# Substitution by substitution: an antibody Fv against a DoxX family protein

The target was a DoxX family protein from Mycobacteriaceae: MADRDSDKDSKVLKLSGLLLAATGLSHLAAPTFWEPLVSGVFPDNTRNHVYVNGGIETALGVGLAARRTRKFAVVGLLAYTAYLVATAVRSRST

The starting antibody Fv had these heavy and light variable domains: VH: QVQLVQSGAEVKKPGASVKVSCKASGYTSTYDTIHWVRQAPGQGLEWMGYILPFFGIIKYNEKFRGKATMTSDTSASTAYMELSSLRSDDTAVYYCARDTYFPYFGIYWGQGTTVTVSS VL: DIVMTQSPSTLSASVGDRVTITCKASQDVDGYHAWYQQKPGKAPKLLISDISGRESGVPSRFSGSGSGTEFTLTISSLQPDDFATYFCQQFYDAKWTFGQGTKLEIK

Co-folded model of the target and the binder:
Amino acid sequence: MADRDSDKDSKVLKLSGLLLAATGLSHLAAPTFWEPLVSGVFPDNTRNHVYVNGGIETALGVGLAARRTRKFAVVGLLAYTAYLVATAVRSRST
Amino acid sequence: QVQLVQSGAEVKKPGASVKVSCKASGYTSTYDTIHWVRQAPGQGLEWMGYILPFFGIIKYNEKFRGKATMTSDTSASTAYMELSSLRSDDTAVYYCARDTYFPYFGIYWGQGTTVTVSS
Amino acid sequence: DIVMTQSPSTLSASVGDRVTITCKASQDVDGYHAWYQQKPGKAPKLLISDISGRESGVPSRFSGSGSGTEFTLTISSLQPDDFATYFCQQFYDAKWTFGQGTKLEIK
Repeated sequence: MADRDSDKDSKVLKLSGLLLAATGLSHLAAPTFWEPLVSGVFPDNTRNHVYVNGGIETALGVGLAARRTRKFAVVGLLAYTAYLVATAVRSRST
Repeated sequence: QVQLVQSGAEVKKPGASVKVSCKASGYTSTYDTIHWVRQAPGQGLEWMGYILPFFGIIKYNEKFRGKATMTSDTSASTAYMELSSLRSDDTAVYYCARDTYFPYFGIYWGQGTTVTVSS
Repeated sequence: DIVMTQSPSTLSASVGDRVTITCKASQDVDGYHAWYQQKPGKAPKLLISDISGRESGVPSRFSGSGSGTEFTLTISSLQPDDFATYFCQQFYDAKWTFGQGTKLEIK
């Protein structure tokens, strides 16, 4: 029971990591698609932020997909999310 | 492949409004950014704004804020632009253009809709 | 906003001539640049995208080149059908901007 639930959770996290990595790579392949969304958080120098966010998401996705790096990737994802939220709030205040 | 068909020419009096449509055929996508561009007689191309339905984002050129209203019906693959309180200097050809990402990359233009405002 | 500046505004040339139209962007547009041909009463026709990528059905005499902030459209041997107005465009920013146009006239 516990081992089966742990394997199921690991497979879910691997798939989630691969999807996040694919999302990150799409920022590099089609940056003009992401730019309207990203400009709401980063209105200045938006294109570079699309590329940087894409790279971060790719790295976090790969890290989440691998068991050895998963714990670090989870912490990184929480920090990244907090950063994006804080930046979005600051952008709206100006 | 991708064809954008716009609604027909319109003749309007000052103070009226007009709604121009732009329908994509040959494929459907919710990922396109739909731009509107105008060209006054003998003038260049002037960007009016875009709508990106996938993210629910609409952006207007400041010049047209309050004049133009962009909407979309993604189930019909159709974008709309309404111009209100028409004046003679709104006489122009209005183009839609799609920046497409999947399955076709590229920029595709409609044939244009001529709007004539005269008293 | 990214300003696109074309030169010349008008160009007179004869059939068979080689012509070059230039477009300068106020900032690097990372190759997100296009050229259009427009004839009176017609919609703009996309000729070149991504600096040098010729669109399907565009004759090989049309070529695009450039990098960073400067771009050129070259017509190697001008044909009667090529007398038109030409526009450059950046689509790096979702707020599209266009050059003011270059009218190519018969000499």

Residues are numbered sequentially along each chain, not by an antibody scheme. Every structure and binding outcome here was computed rather than measured.

The site centred on a helical stretch of the target. Heavy Tyr31, Tyr50, Leu52, Phe54, Phe55, Ile57 and Tyr101 covered a largely hydrophobic patch of target Thr32, Phe33, Trp34, Pro36 and Leu37. The light chain approached target Thr32, Glu35 and Arg47. Each step was made on, and compared with, the best design so far, called the reference.

## 1. Heavy Y31E/Y101W

Heavy Y31E/Y101W — predicted call: far worse. Both tyrosines had rested against target Phe33, and heavy Tyr101 had hydrogen-bonded to target Thr32 and the Phe33 backbone. The variant could not be placed reliably. A charge beside the aromatic patch or the bulkier indole may have been responsible.

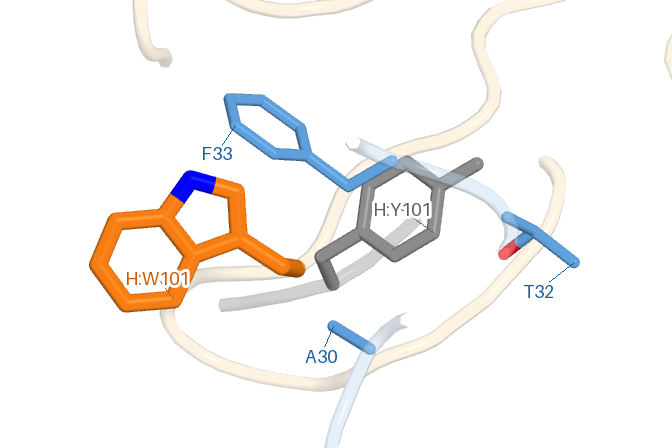
Heavy Y101W, with the old side chain in gray, the new one in orange, and target Ala30, Thr32 and Phe33 in blue. Dashes in these pictures mark polar contacts in a single prediction; the text follows the consensus of the predictions, so the two can differ.

## 2. Light Y32T

Light Y32T, within CDR-L1, was predicted to favor binding. The tyrosine had leaned on target Thr32, whereas threonine only grazed target Thr32 and Arg47. The pose shifted: heavy Tyr50 gained a hydrogen bond to the target Pro36 backbone, and heavy Leu52 and Ile57 reached target Leu37 and Gly40, respectively. Heavy Phe54 and Phe55 left target Phe33, and Phe55 also left Trp34. Removing the ring may have let the Fv settle differently. This became the reference.

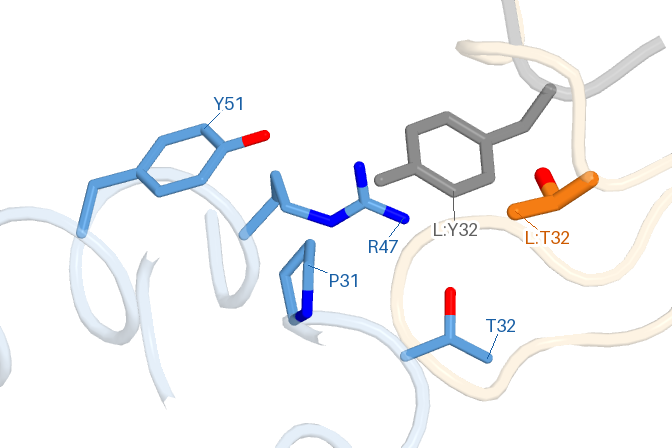
Light Y32T beside target Pro31, Thr32, Arg47 and Tyr51.

## 3. Light T32Y/A94G

The computed binding call for light T32Y/A94G was a large loss. Light Ala94 had nestled against target Glu35 and Pro36, its backbone hydrogen-bonding to Glu35. No dependable pose emerged for the variant. Restoring tyrosine reversed the previous gain, and glycine may have loosened CDR-L3, but their shares could not be separated.

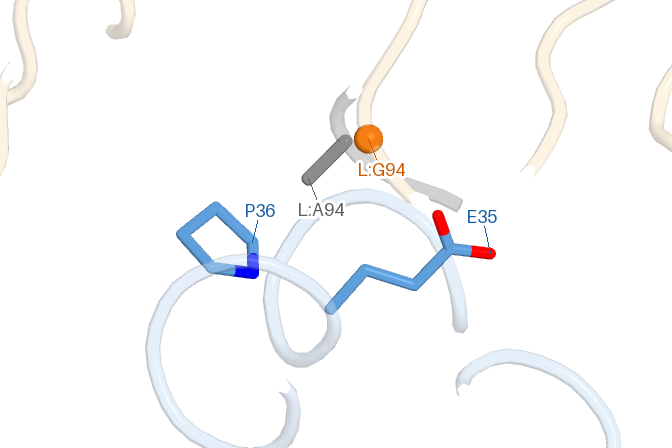
Light A94G beside target Glu35 and Pro36.

## 4. Light D93N/A94K

The light D93N/A94K form was predicted to grip the target far less tightly. Light Asp93 had sat near the like charge of target Glu35, yet its backbone hydrogen-bonded to that residue, and it also contacted target Thr46 and the Arg47 backbone. Although the new charges looked complementary to Glu35, the variant's placement was uncertain. Lysine may have been too large for alanine's space, or asparagine a poor replacement for aspartate.

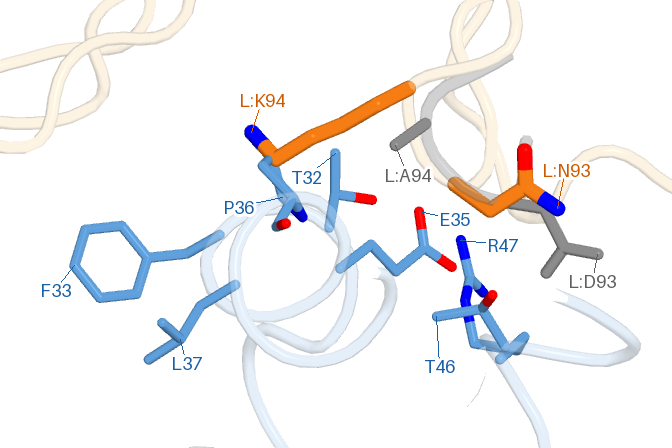
Light D93N/A94K laid onto the earlier design's pose, near target Glu35, Pro36, Thr46 and Arg47.

## 5. Heavy F102N/light Y92Q

Heavy F102N/light Y92Q — modelled call: much worse. Heavy Phe102 had lain against target Phe33, and light Tyr92 against target Arg47. The asparagine made no lasting contact, and the glutamine only brushed target Glu35. Light Asp30 also lost its salt bridge to target Arg47 and its hydrogen bond to target Tyr51. The amides probably could not replace broad aromatic surfaces, though neither was tested alone.

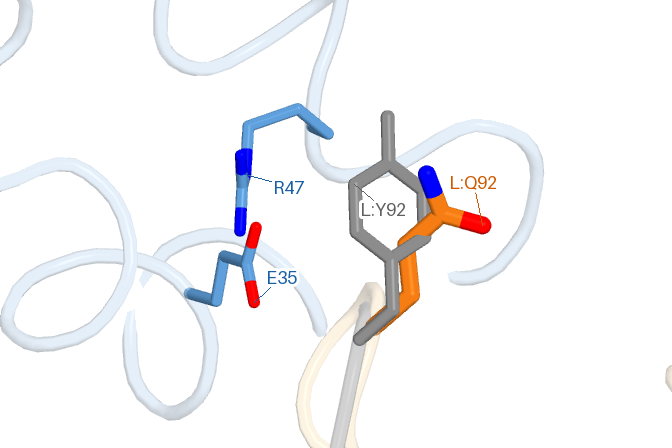
Light Y92Q beside target Glu35 and Arg47.

## 6. Heavy F55W/light D30Y

Heavy F55W/light D30Y, within the binding loops, strongly disfavored predicted binding. Heavy Phe55 had touched target Leu37, while tryptophan also covered Phe33 and Trp34 and hydrogen-bonded to the Phe33 backbone. Light Tyr30, however, gave up aspartate's links to target Arg47 and Tyr51. The pose shifted, undoing the heavy-chain contacts gained in step 2. Extra packing apparently did not repay these losses.

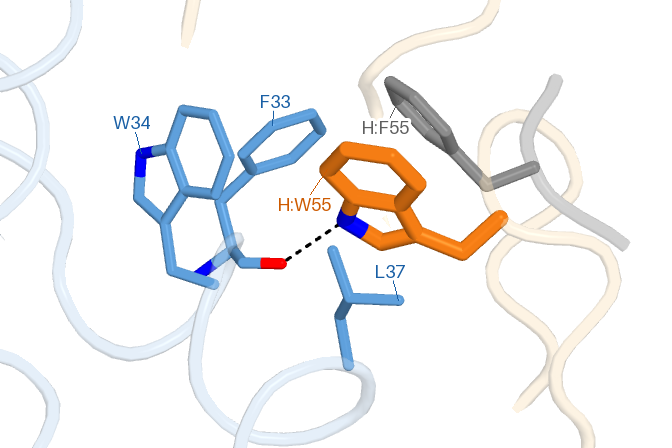
Heavy F55W, with the old binder laid onto the new pose, beside target Phe33, Trp34 and Leu37.

## 7. Heavy Y101F/light K95L

The predicted binding call for heavy Y101F/light K95L was a large loss. Heavy Tyr101 had contacted target Phe33 and hydrogen-bonded to the target Thr32 backbone, while light Lys95 scarcely reached target Pro43. The variant had no trustworthy pose. Losing the tyrosine hydroxyl may have mattered, but so may the change in CDR-L3.

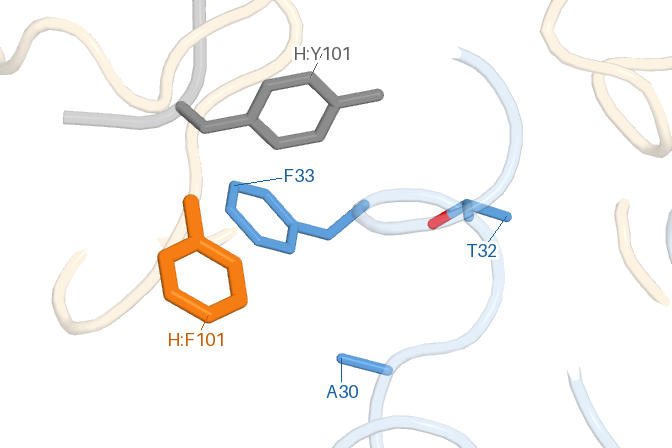
Heavy Y101F beside target Ala30, Thr32 and Phe33.

## 8. Heavy T30I/light E55Q

The heavy T30I/light E55Q form was computed to grip the target more tightly. Neither position held a stable target contact before or after. The hydrogen bond to target Ser39 passed from heavy Lys59 to heavy Tyr50, which did not clearly explain the gain. Both substitutions were carried into the new reference.

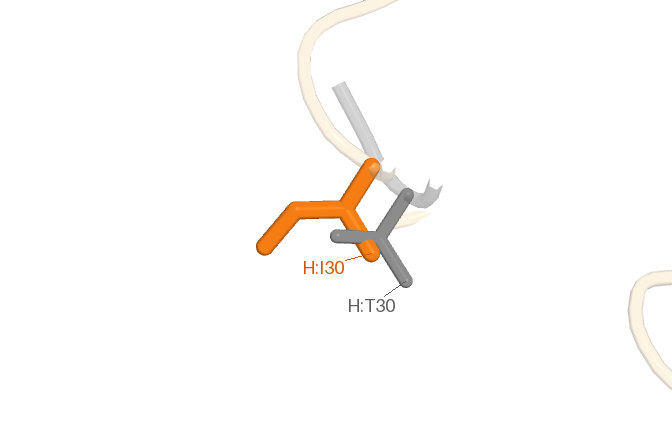
Heavy T30I, with no target residue close enough to be drawn.

## 9. Heavy F55Y

Heavy F55Y — predicted call: worse. Either ring met target Leu37, but heavy Tyr31 lost its own contact with that leucine, and the bond to target Ser39 returned to heavy Lys59. The added hydroxyl found no target partner and may have disturbed the hydrophobic packing.

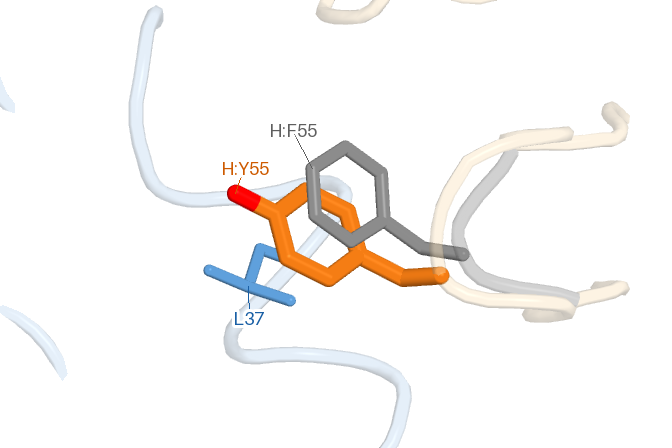
Heavy F55Y beside target Leu37.

## 10. Light D93F

Light D93F, within CDR-L3, was predicted to disfavor binding strongly. The aspartate had hydrogen-bonded to the backbone of target Thr46 and Arg47, and with phenylalanine the complex could not be modelled with confidence. A nonpolar ring cannot make such bonds and may have crowded the site. Aspartate's fit seemed to outweigh any repulsion from target Glu35.

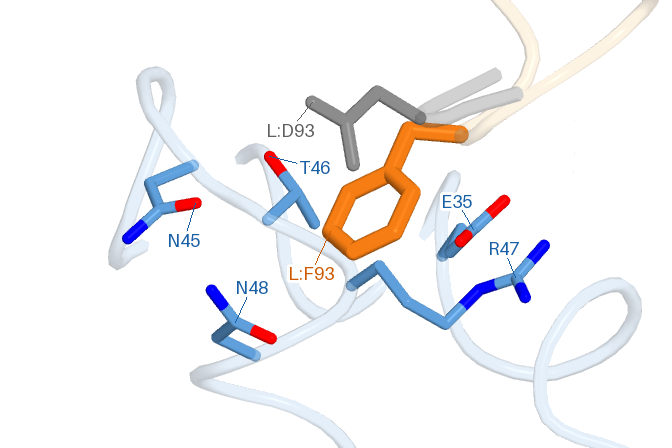
Light D93F laid onto the earlier design's pose, near target Glu35, Thr46 and Arg47.

## 11. Light A94S

The computed binding call for light A94S was essentially no change. Serine kept the backbone hydrogen bond to target Glu35 and added a side-chain bond, but lost alanine's packing against target Glu35 and Pro36. Heavy Tyr101 gained contact with target Thr32, while heavy Tyr50 lost its bond to the Pro36 backbone. These exchanges appeared to cancel, and the reference kept alanine.

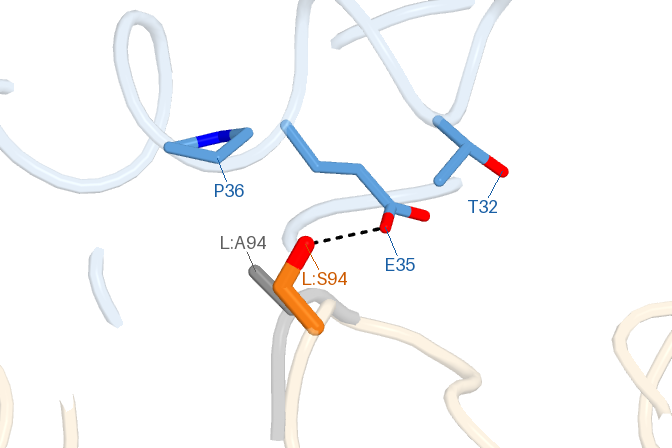
Light A94S beside target Thr32, Glu35 and Pro36.

## 12. Heavy D99A/Y104E

The heavy D99A/Y104E form was predicted to hold the target more tightly. Neither CDR-H3 position engaged the target steadily in either design. The bond to target Ser39 moved from heavy Tyr50 to heavy Lys59, the reverse of step 8, so the contacts left the gain unexplained. An effect on loop shape was one possibility. This became the reference.

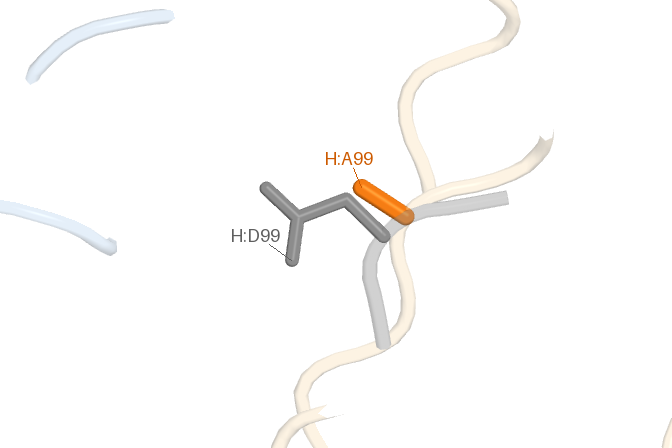
Heavy D99A, with no target residue near enough to be shown.

## 13. Heavy L52S

Heavy L52S — modelled call: worse. Leucine had spanned target Pro36 and Leu37, whereas serine only skimmed Pro36. Heavy Tyr31 and Ile57 also lost touch with target Leu37. The small polar side chain probably left a gap in the hydrophobic cluster.

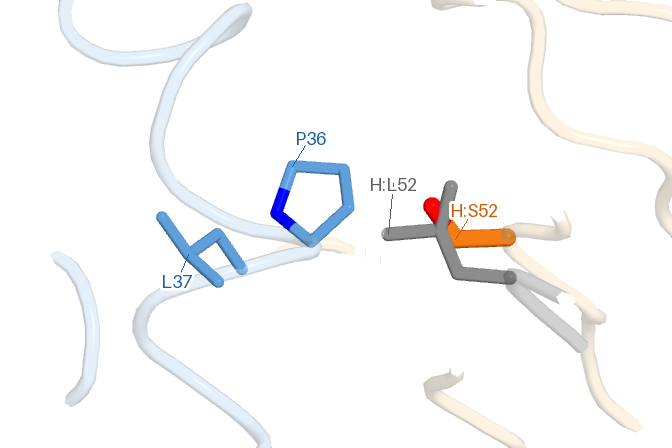
Heavy L52S beside target Pro36 and Leu37.

## 14. Heavy Y31F

Heavy Y31F, within CDR-H1, had a roughly neutral influence on predicted binding. Phenylalanine lay against target Phe33 and Leu37 as tyrosine had, suggesting that the ring did the work and the hydroxyl was dispensable. The reference kept tyrosine.

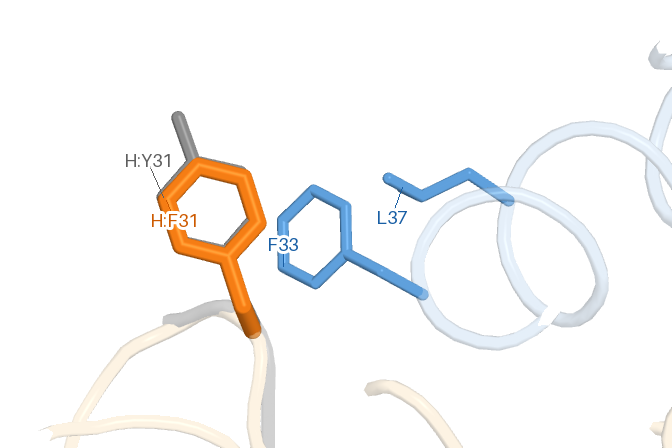
Heavy Y31F beside target Phe33 and Leu37.

## 15. Heavy F55Y/Y101K

The predicted binding call for heavy F55Y/Y101K was a loss. Heavy Tyr55 still met target Leu37, and heavy Lys101 still met target Phe33, presumably through its aliphatic stem. Heavy Tyr31 again lost contact with target Leu37. Since F55Y alone had behaved similarly in step 9, the lysine's own effect remained unclear.

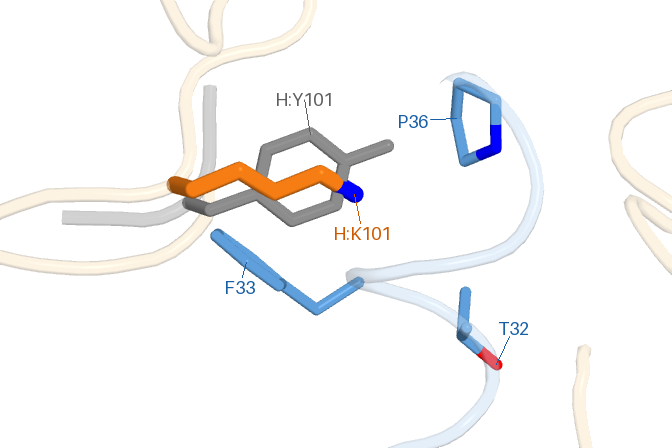
Heavy Y101K beside target Thr32, Phe33 and Pro36.

## The final design

The best design was the reference from step 12, carrying heavy T30I/D99A/Y104E and light Y32T/E55Q. It was predicted to bind far better than the start, with a confidently modelled interface.

Its sequence was: VH: QVQLVQSGAEVKKPGASVKVSCKASGYTSIYDTIHWVRQAPGQGLEWMGYILPFFGIIKYNEKFRGKATMTSDTSASTAYMELSSLRSDDTAVYYCARATYFPEFGIYWGQGTTVTVSS VL: DIVMTQSPSTLSASVGDRVTITCKASQDVDGTHAWYQQKPGKAPKLLISDISGRQSGVPSRFSGSGSGTEFTLTISSLQPDDFATYFCQQFYDAKWTFGQGTKLEIK

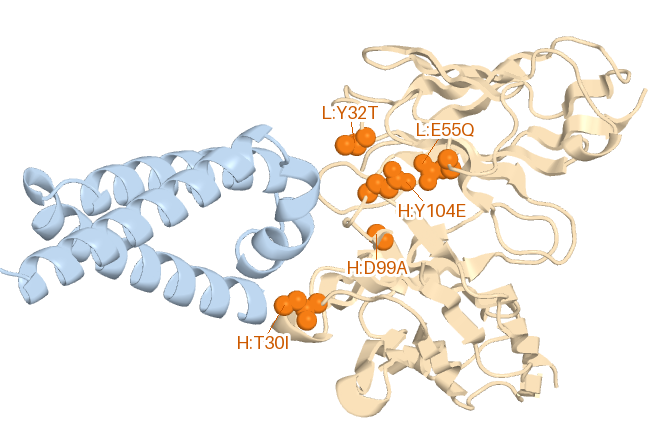
The whole final complex, with the target in pale blue, the binder in pale orange, and side chains that differ from the start as orange spheres.

## What this target wants from a binder

The predictions favored hydrophobic cover over target Phe33, Pro36 and Leu37. In the heavy chain, this came from Tyr or Phe at position 31, Tyr101 and Phe102 against target Phe33, and Tyr50, Leu52, Phe55 and Ile57 around target Pro36 and Leu37. Heavy Lys59 added hydrogen bonds to target Ser39 and the Pro43 backbone.

In the light chain, they favored Asp30 and Tyr92 against target Arg47, Asp93 at the backbone of target Thr46 and Arg47, and a small Ala or Ser at position 94 beside target Glu35. Threonine fared better than tyrosine at light position 32.

The predictions argued against added polarity at heavy positions 52 and 55 and a bulky nonpolar ring at light position 93. Replacing heavy Tyr101 or Phe102, or light Asp30 or Tyr92, also looked risky, though each was changed only as part of a pair. All the predicted gains came from substitutions at the edge of the interface or away from it, with the main contact residues left in place.